# Side-chain swaps in a nanobody against a YgiT-type zinc finger

The target was a YgiT-type zinc finger from Bacillota.

Target sequence: MNCFVCRGWMKEEKTAFMVEIDKQIIIVKNVPSRRCTQCGETTYADDVAHELERIVNELRKSPVEVSIVDYEAKPAA

Starting nanobody, numbered sequentially rather than by an antibody scheme: EVQLLESGGGEVQPGGSLRLSCAASGFTKRFYRESWYRQAPGKQREWVSTIDPFGEIQYAESVKGRFTISRDNAKNTLYLQMSSLRAEDTAVYYCAKRPSGYFNSYYDGDAGIYWGQGTLVTVKP

Predicted starting complex, target first:
């Protein structure tokens, strides 16, 4: 499987996902990912991407400025 | 309203050096992957180097040891220091900036990449 950015080798690994939405910073640790060994570009399988979206949307309901969670211990909703 | 403006291109002899700059304006998010690409006449755009929000740096094999990417956050400027230049380095060089974070890319479209206008680097034969 080739990286769409640089055509380098993709490797499965756990990575940190980080996003800033409005004034919130959300970090999800240990996300099952594919990461390019050459340029560091990170992609996710469809089911992981959907779960990340669910996790982020749940965390956005909280009034906190920064949330750090583990993908494995994600909120149940 | 975001803009990326490259500068520093020009003609240079083989073995010479150039420093490219990319001034960014209008960007409001904190976490971007910032990259240099190049496109030689008649060829596809080729990735050159990236610096990610964690400060990790990657280079294409063809430029390792010769090119150095860096960033000055106070000036919102990305740099590419090029040395030991070769004829095959002749290309239009583009800076690119993409929001880091899957959610933003997924939500706003896959391309999500902001491009500069390009600056021409010519290494004489």
């Amino acid at each position: 499987m080739n990286c769409f950015v640089c055509r380098g080798w993709m490797k499965e690994e756990k990575t940190a996902f980080m996003v800033e939405i409005d004034k919130q910073i959300i970090i999800v640790k240990n996300v099952p990912s594919r990461r390019c060994t050459q340029c560091g570009e990170t992609t996710y399988a469809d089911d992981v991407a959907h779960e990340l979206e669910r996790i982020v949307n749940e965390l956005r309901k909280s009034p906190v400025e920064v949330s750090i969670v583990d993908y494995e211990a994600k909120p149940a909703a | 309203e975001v803009q990326l403006l490259e500068s520093g291109g020009g003609e240079v002899q083989p073995g010479g050096s150039l420093r490219l700059s990319c001034a960014a304006s209008g960007f409001t998010k904190r976490f971007y992957r910032e990259s240099w690409y190049r496109q030689a006449p008649g060829k596809q755009r080729e990735w050159v180097s990236t610096i990610d929000p964690f400060g990790e740096i990657q280079y294409a094999e063809s430029v390792k040891g010769r090119f150095t990417i860096s960033r000055d956050n106070a000036k919102n400027t990305l740099y590419l220091q090029m040395s030991s230049l070769r004829a095959e380095d002749t290309a239009v060089y583009y800076c690119a900036k993409r929001p880091s974070g899957y959610f933003n890319s997924y939500y706003d479209g896959d391309a999500g990449i902001y491009w500069g206008q390009g600056t021409l680097v010519t290494v004489k034969p």

Every structure and outcome here was computed, and none was measured.

## Y102F

For the Y102F variant, predicted affinity for the target fell relative to the starting design. The swap removed a hydroxyl from the binder's CDR3 loop. Neither design could be placed reliably on the target, so contacts could not explain the drop. The start remained the running best.

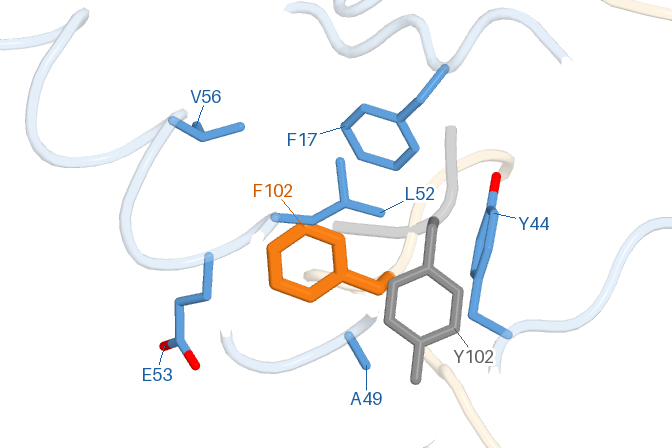
Y102F, with the old side chain in gray, the new one in orange, and target residues including F17, Y44 and A49 in blue. Here and below, any dashes link polar atoms that lie close in one sampled model; the discussion ignores those that don't recur across predictions.

## N104V

The modelled interaction with the target benefited from N104V. With valine replacing a polar asparagine in CDR3, the binder took up a well-defined position, and V104 lay against target F4. A small hydrophobic side chain plausibly suited that aromatic ring better than an amide did. This variant became the running best.

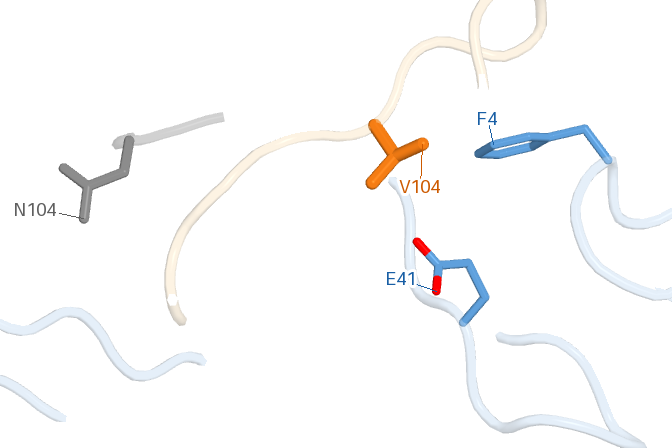
N104V near target F4 and E41, with the old binder laid onto the new pose.

## S100F

With S100F adopted, the target was expected to be held more weakly. In the running best, CDR3 residue S100 hydrogen-bonded to the backbone of target M18, which lies in a strand. Phenylalanine left the binding mode uncertain, perhaps because there was no room for a ring so close to that strand.

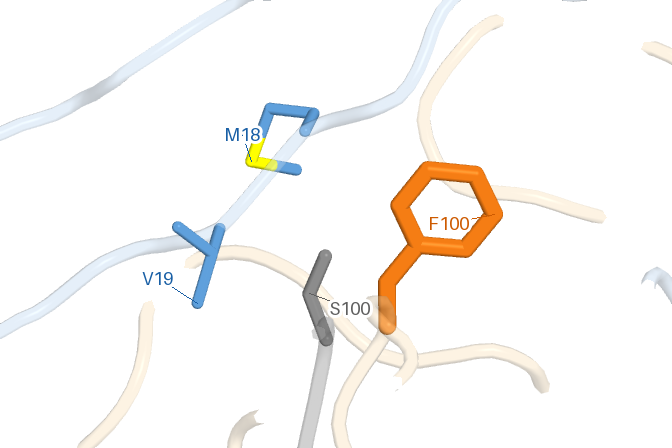
S100F beside target M18 and V19.

## R98L

Once R98L was made, the binder was predicted to grip the target more loosely than the running best did. R98, in CDR3, had formed a salt bridge with target E41. Leucine is shorter and uncharged, so it could not supply that pairing, which may be why the variant found no dependable placement.

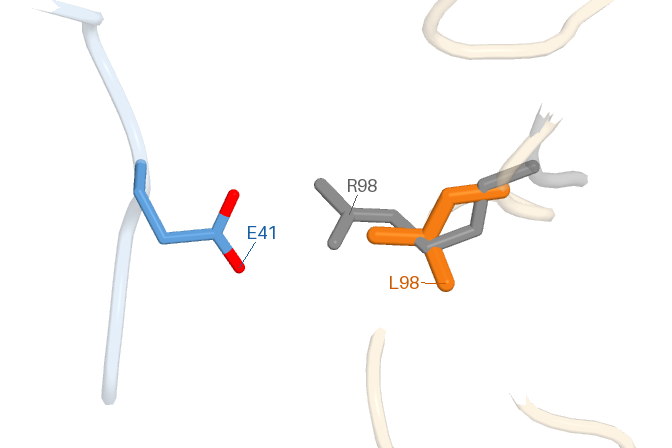
R98L beside target E41.

## F31Q

Computed binding deteriorated sharply after F31Q. The ring of F31 in CDR1 had rested on target M18 and I25, a hydrophobic patch on the strands. The glutamine variant had no settled position, suggesting that a polar amide covered this patch poorly.

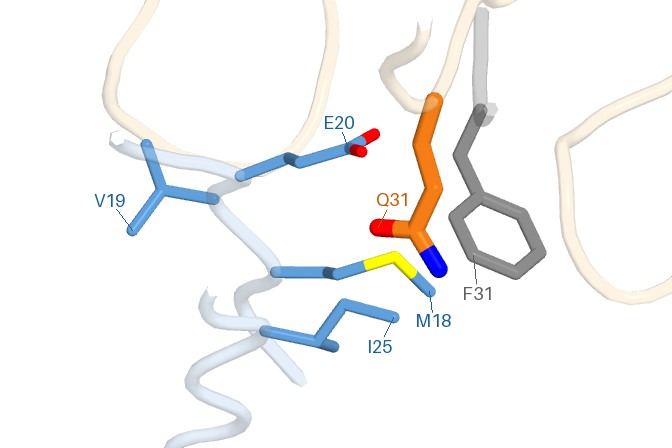
F31Q near target M18, E20 and I25, with the variant laid onto the earlier pose.

## S105G

For the S105G variant, predicted affinity fell far below that of the running best. S105 in CDR3 had made no consistent contact with the target, yet the glycine variant could not be placed reliably. The contacts did not explain this, although glycine's backbone freedom may have loosened the loop.

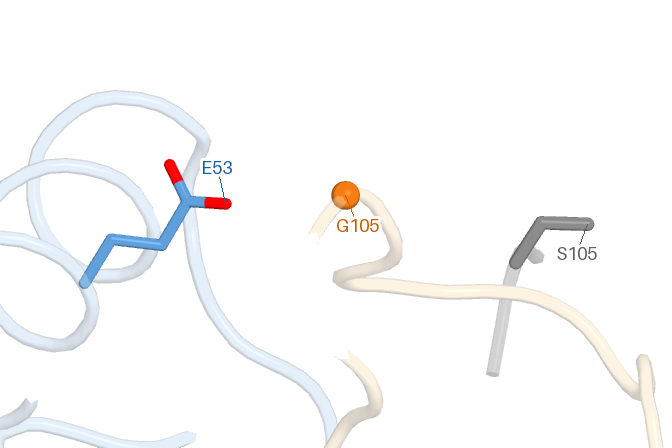
S105G near target E53, with the variant superimposed on the earlier pose.

## K29Y

The modelled interaction suffered badly with K29Y. CDR1 residue K29 had hydrogen-bonded to the backbone of target E20, and no clear binding mode emerged with tyrosine. A stiff ring may have fitted beside the strand less easily than a slender, flexible lysine.

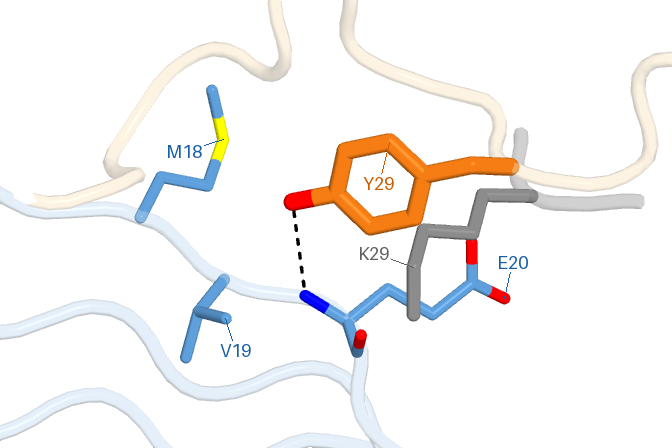
K29Y beside target M18, V19 and E20.

## R30W

With R30W in place, the target was expected to be held much more weakly. R30 in CDR1 had made both a salt bridge and a backbone hydrogen bond with target E20, while lying against that residue and target I25. Tryptophan offered ample surface but no charge, and the complex became poorly defined. Either the lost charge or the bulky ring could have been responsible.

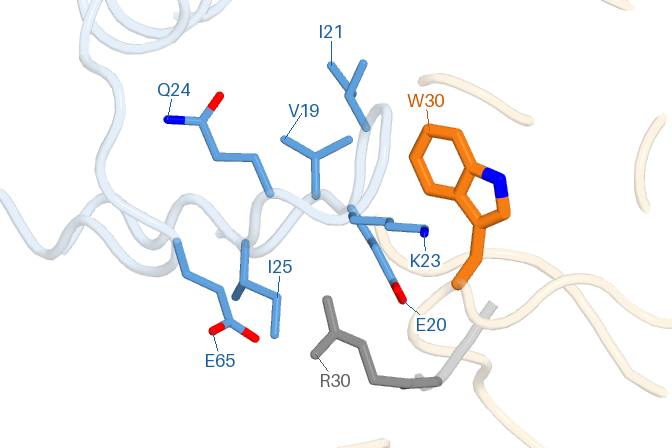
R30W near target E20, K23 and I25, with the variant laid onto the earlier pose.

## R30S

Once R30S was made, the predicted grip was looser than that of the running best. Serine also left the binder's position unresolved. Since both a large and a small replacement lost ground, arginine's combination of reach and positive charge probably mattered beside target E20 and I25.

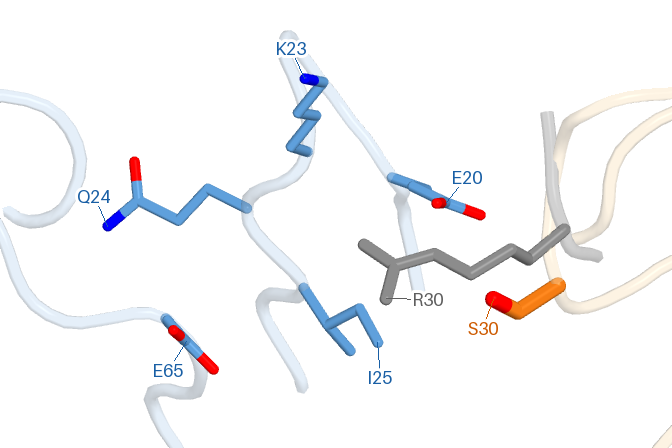
R30S near target E20, K23 and I25.

## S100Y

Computed binding deteriorated after S100Y. Tyrosine kept a hydroxyl, but probably held it too far out to reproduce serine's hydrogen bond to the backbone of target M18. As with phenylalanine, no trustworthy pose emerged, which was consistent with crowding.

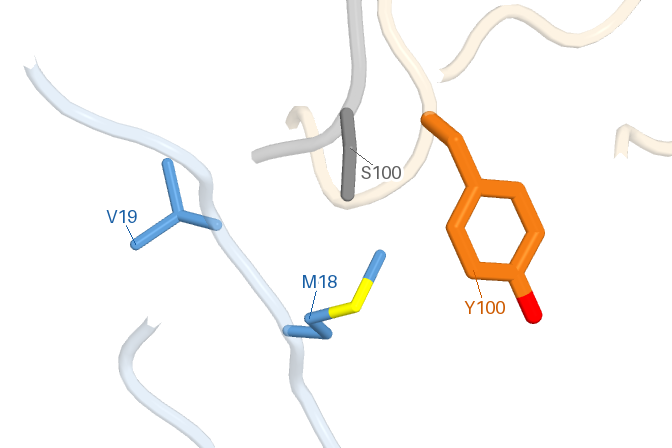
S100Y beside target M18 and V19.

## S100W

For the S100W variant, predicted affinity fell relative to the running best. The largest aromatic side chain replaced the serine next to target M18, and the placement was again uncertain. All three rings pointed to a shortage of space. The running best still carried only N104V.

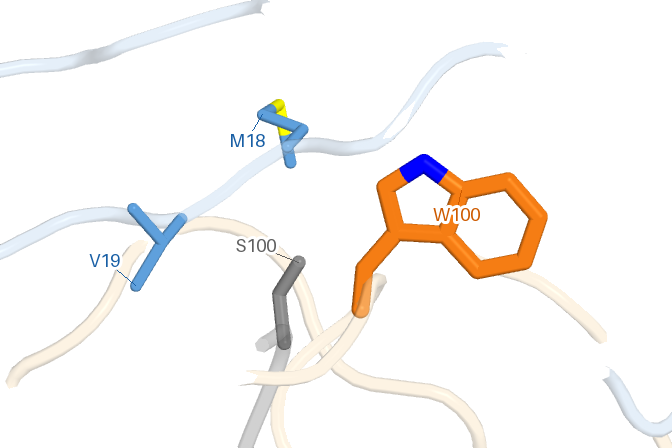
S100W beside target M18 and V19.

## S100A

The modelled interaction benefited greatly from S100A. Alanine gave up the hydrogen bond to the backbone of target M18 and nestled against that residue instead. The bond was therefore dispensable, and the position seemed to favor a small, nonpolar group. Burying a hydroxyl costs it its bonds to water, a price that a hydrogen bond to the target does not always repay.

Contacts changed elsewhere too, and may have contributed. Binder Q58 came to rest against target Q38, binder E61 gained a backbone hydrogen bond to that same residue, and binder V104 lost its contact with target F4. S100A joined N104V in the running best.

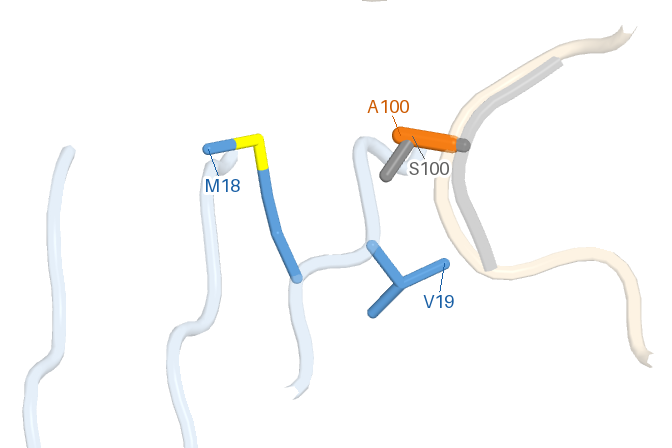
S100A beside target M18 and V19.

## F54L

With F54L adopted, the target was expected to be held more weakly. F54 in CDR2 had spanned target A16 and M18, whereas leucine reached only M18. Hydrophobicity alone was apparently not enough, as the broader ring covered more of the surface.

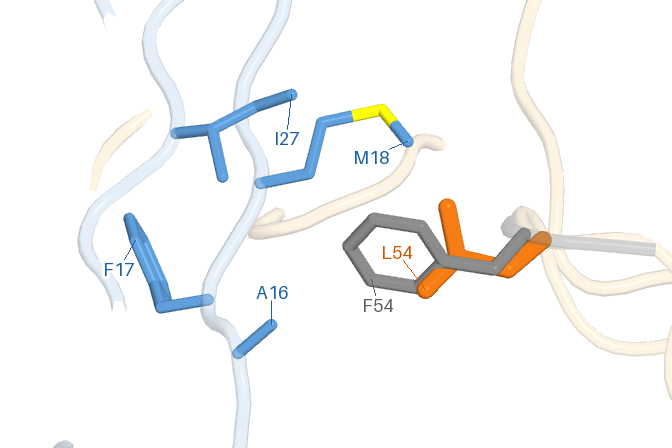
F54L near target A16, F17, M18 and I27.

## R33Y

Once R33Y was made, the binder was predicted to grip far more loosely than the running best did. R33 in CDR1 had lain along target E41, formed a salt bridge with it, and hydrogen-bonded to the backbone of target C39.

The variant bound in a different pose, with Y33 hydrogen-bonding to the backbone of target E20 and touching target I21. These new contacts did not make up the loss, and the move suggested that arginine had helped to fix the binder's orientation.

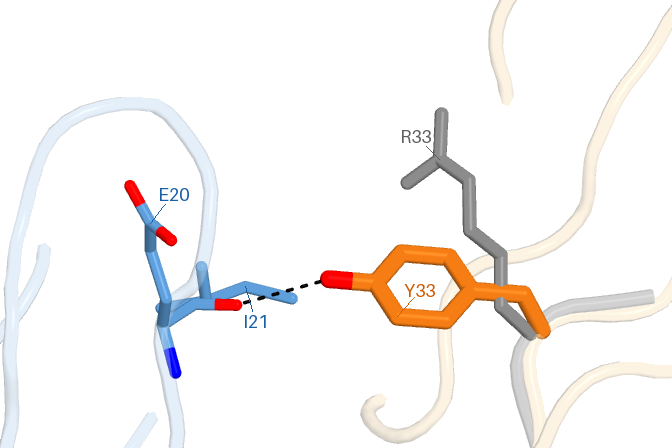
R33Y near target E20 and I21, with the old binder laid onto the new pose.

## R98Q

Computed binding deteriorated severely after R98Q. Glutamine can form hydrogen bonds but could not replace the salt bridge to target E41, and the variant had no convincing placement. With both a nonpolar and a polar neutral residue faring worse, positive charge looked like the important feature at binder position 98.

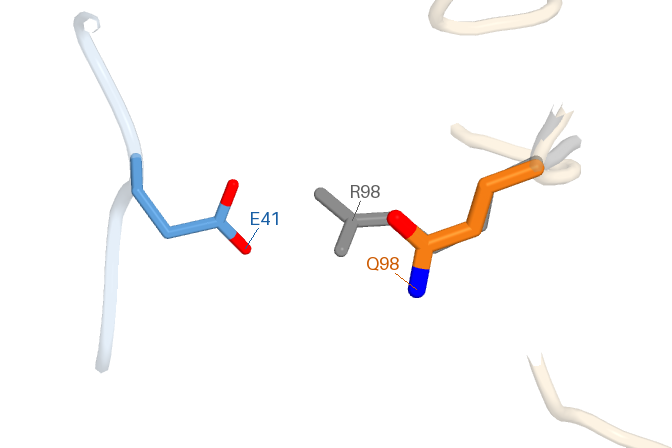
R98Q near target E41, with the variant superimposed on the earlier pose.

## Q58F

For the Q58F variant, predicted affinity rose relative to the running best. Q58 in CDR2 had leaned on target loop residues Q38 and C39. Phenylalanine kept those contacts and extended to target G40. Glycine leaves its backbone exposed, which may have given the flat ring a good surface to lie on. Q58F was carried forward with S100A and N104V.

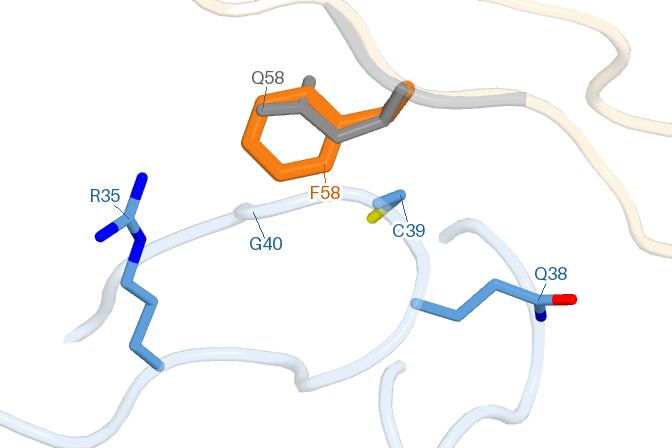
Q58F near target R35, Q38, C39 and G40.

## K29Y alongside Q58F, S100A and N104V

The modelled interaction again suffered badly when K29Y was made in the updated running best. This time the variant could be placed, and tyrosine, like lysine, touched target E20 and hydrogen-bonded to its backbone.

The pose shifted, however. Binder F31 gained contacts with target V19 and E20 but lost its backbone hydrogen bond to the latter. Binder R33 gained a hydrogen bond to the backbone of target G40, while binder A100 parted from target M18. The ring seemingly kept its own contacts at the expense of the wider fit along the strand.

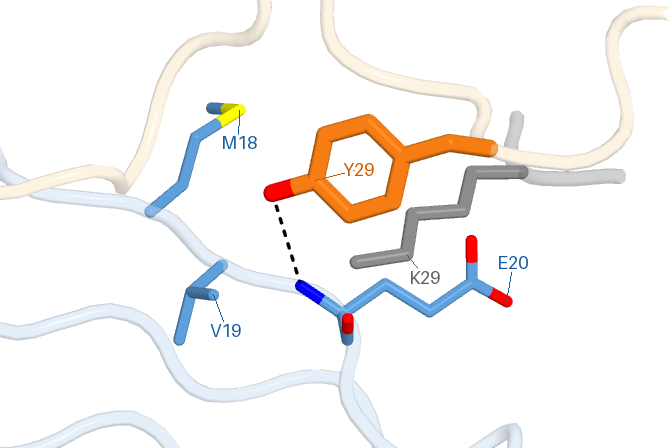
K29Y beside target M18, V19 and E20.

## F58S

With F58S in place, the target was expected to be held far more weakly. Where phenylalanine had covered target Q38, C39 and G40, serine only grazed C39. The salt bridge between binder D52 and target R35 also disappeared, so the ring may have steadied nearby contacts as well as covering the loop. F58 was retained.

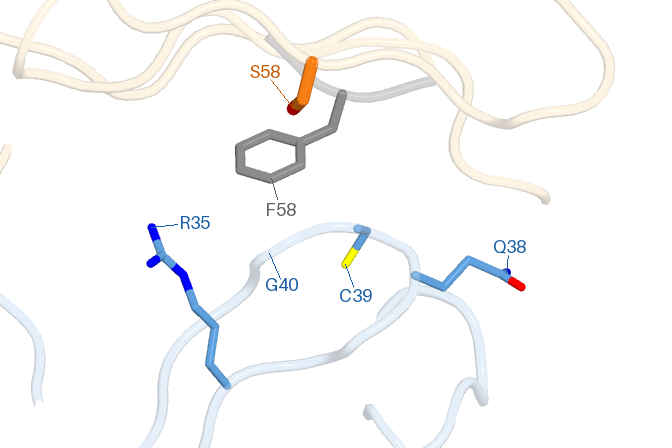
F58S near target R35, Q38, C39 and G40.

## Q58F, S100A and N104V together

The best design overall carried Q58F, S100A and N104V, and its predicted binding was far better than that of the start. Its interface was modelled with confidence, and V104 now lay against target F17 and V56.

Final sequence: EVQLLESGGGEVQPGGSLRLSCAASGFTKRFYRESWYRQAPGKQREWVSTIDPFGEIFYAESVKGRFTISRDNAKNTLYLQMSSLRAEDTAVYYCAKRPAGYFVSYYDGDAGIYWGQGTLVTVKP

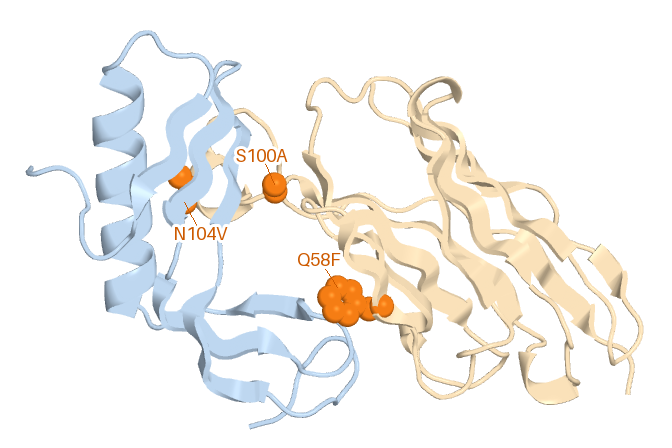
The whole final complex, with the target in pale blue, the binder in pale orange, and the Q58F, S100A and N104V side chains as orange spheres.

## What this target wants from a binder

The predictions favored hydrophobic cover around target M18, sized to each position: phenylalanine at binder 31 and 54, and a small alanine at 100. They also favored phenylalanine at binder 58, across target Q38 to G40, and valine over asparagine at binder 104.

Long, positively charged side chains were preferred opposite the target's glutamates. Binder R30 paired with target E20, binder K29 reached that residue's backbone, and binder R33 and R98 both paired with target E41.

Other contacts in the final model were not tested by swaps. Binder D52 and E56 formed salt bridges with target R35, and binder G101 made a backbone hydrogen bond with target M18. Binder F103 sat against target F17, Y44 and A49, while the binder's framework residues Y37 and W47 met the loop around target V5.

The predictions disfavored removing the arginines at binder 30, 33 and 98, putting rings at 29 or 100, replacing the rings at 31, 54 and 58 with smaller or polar side chains, and introducing glycine at 105.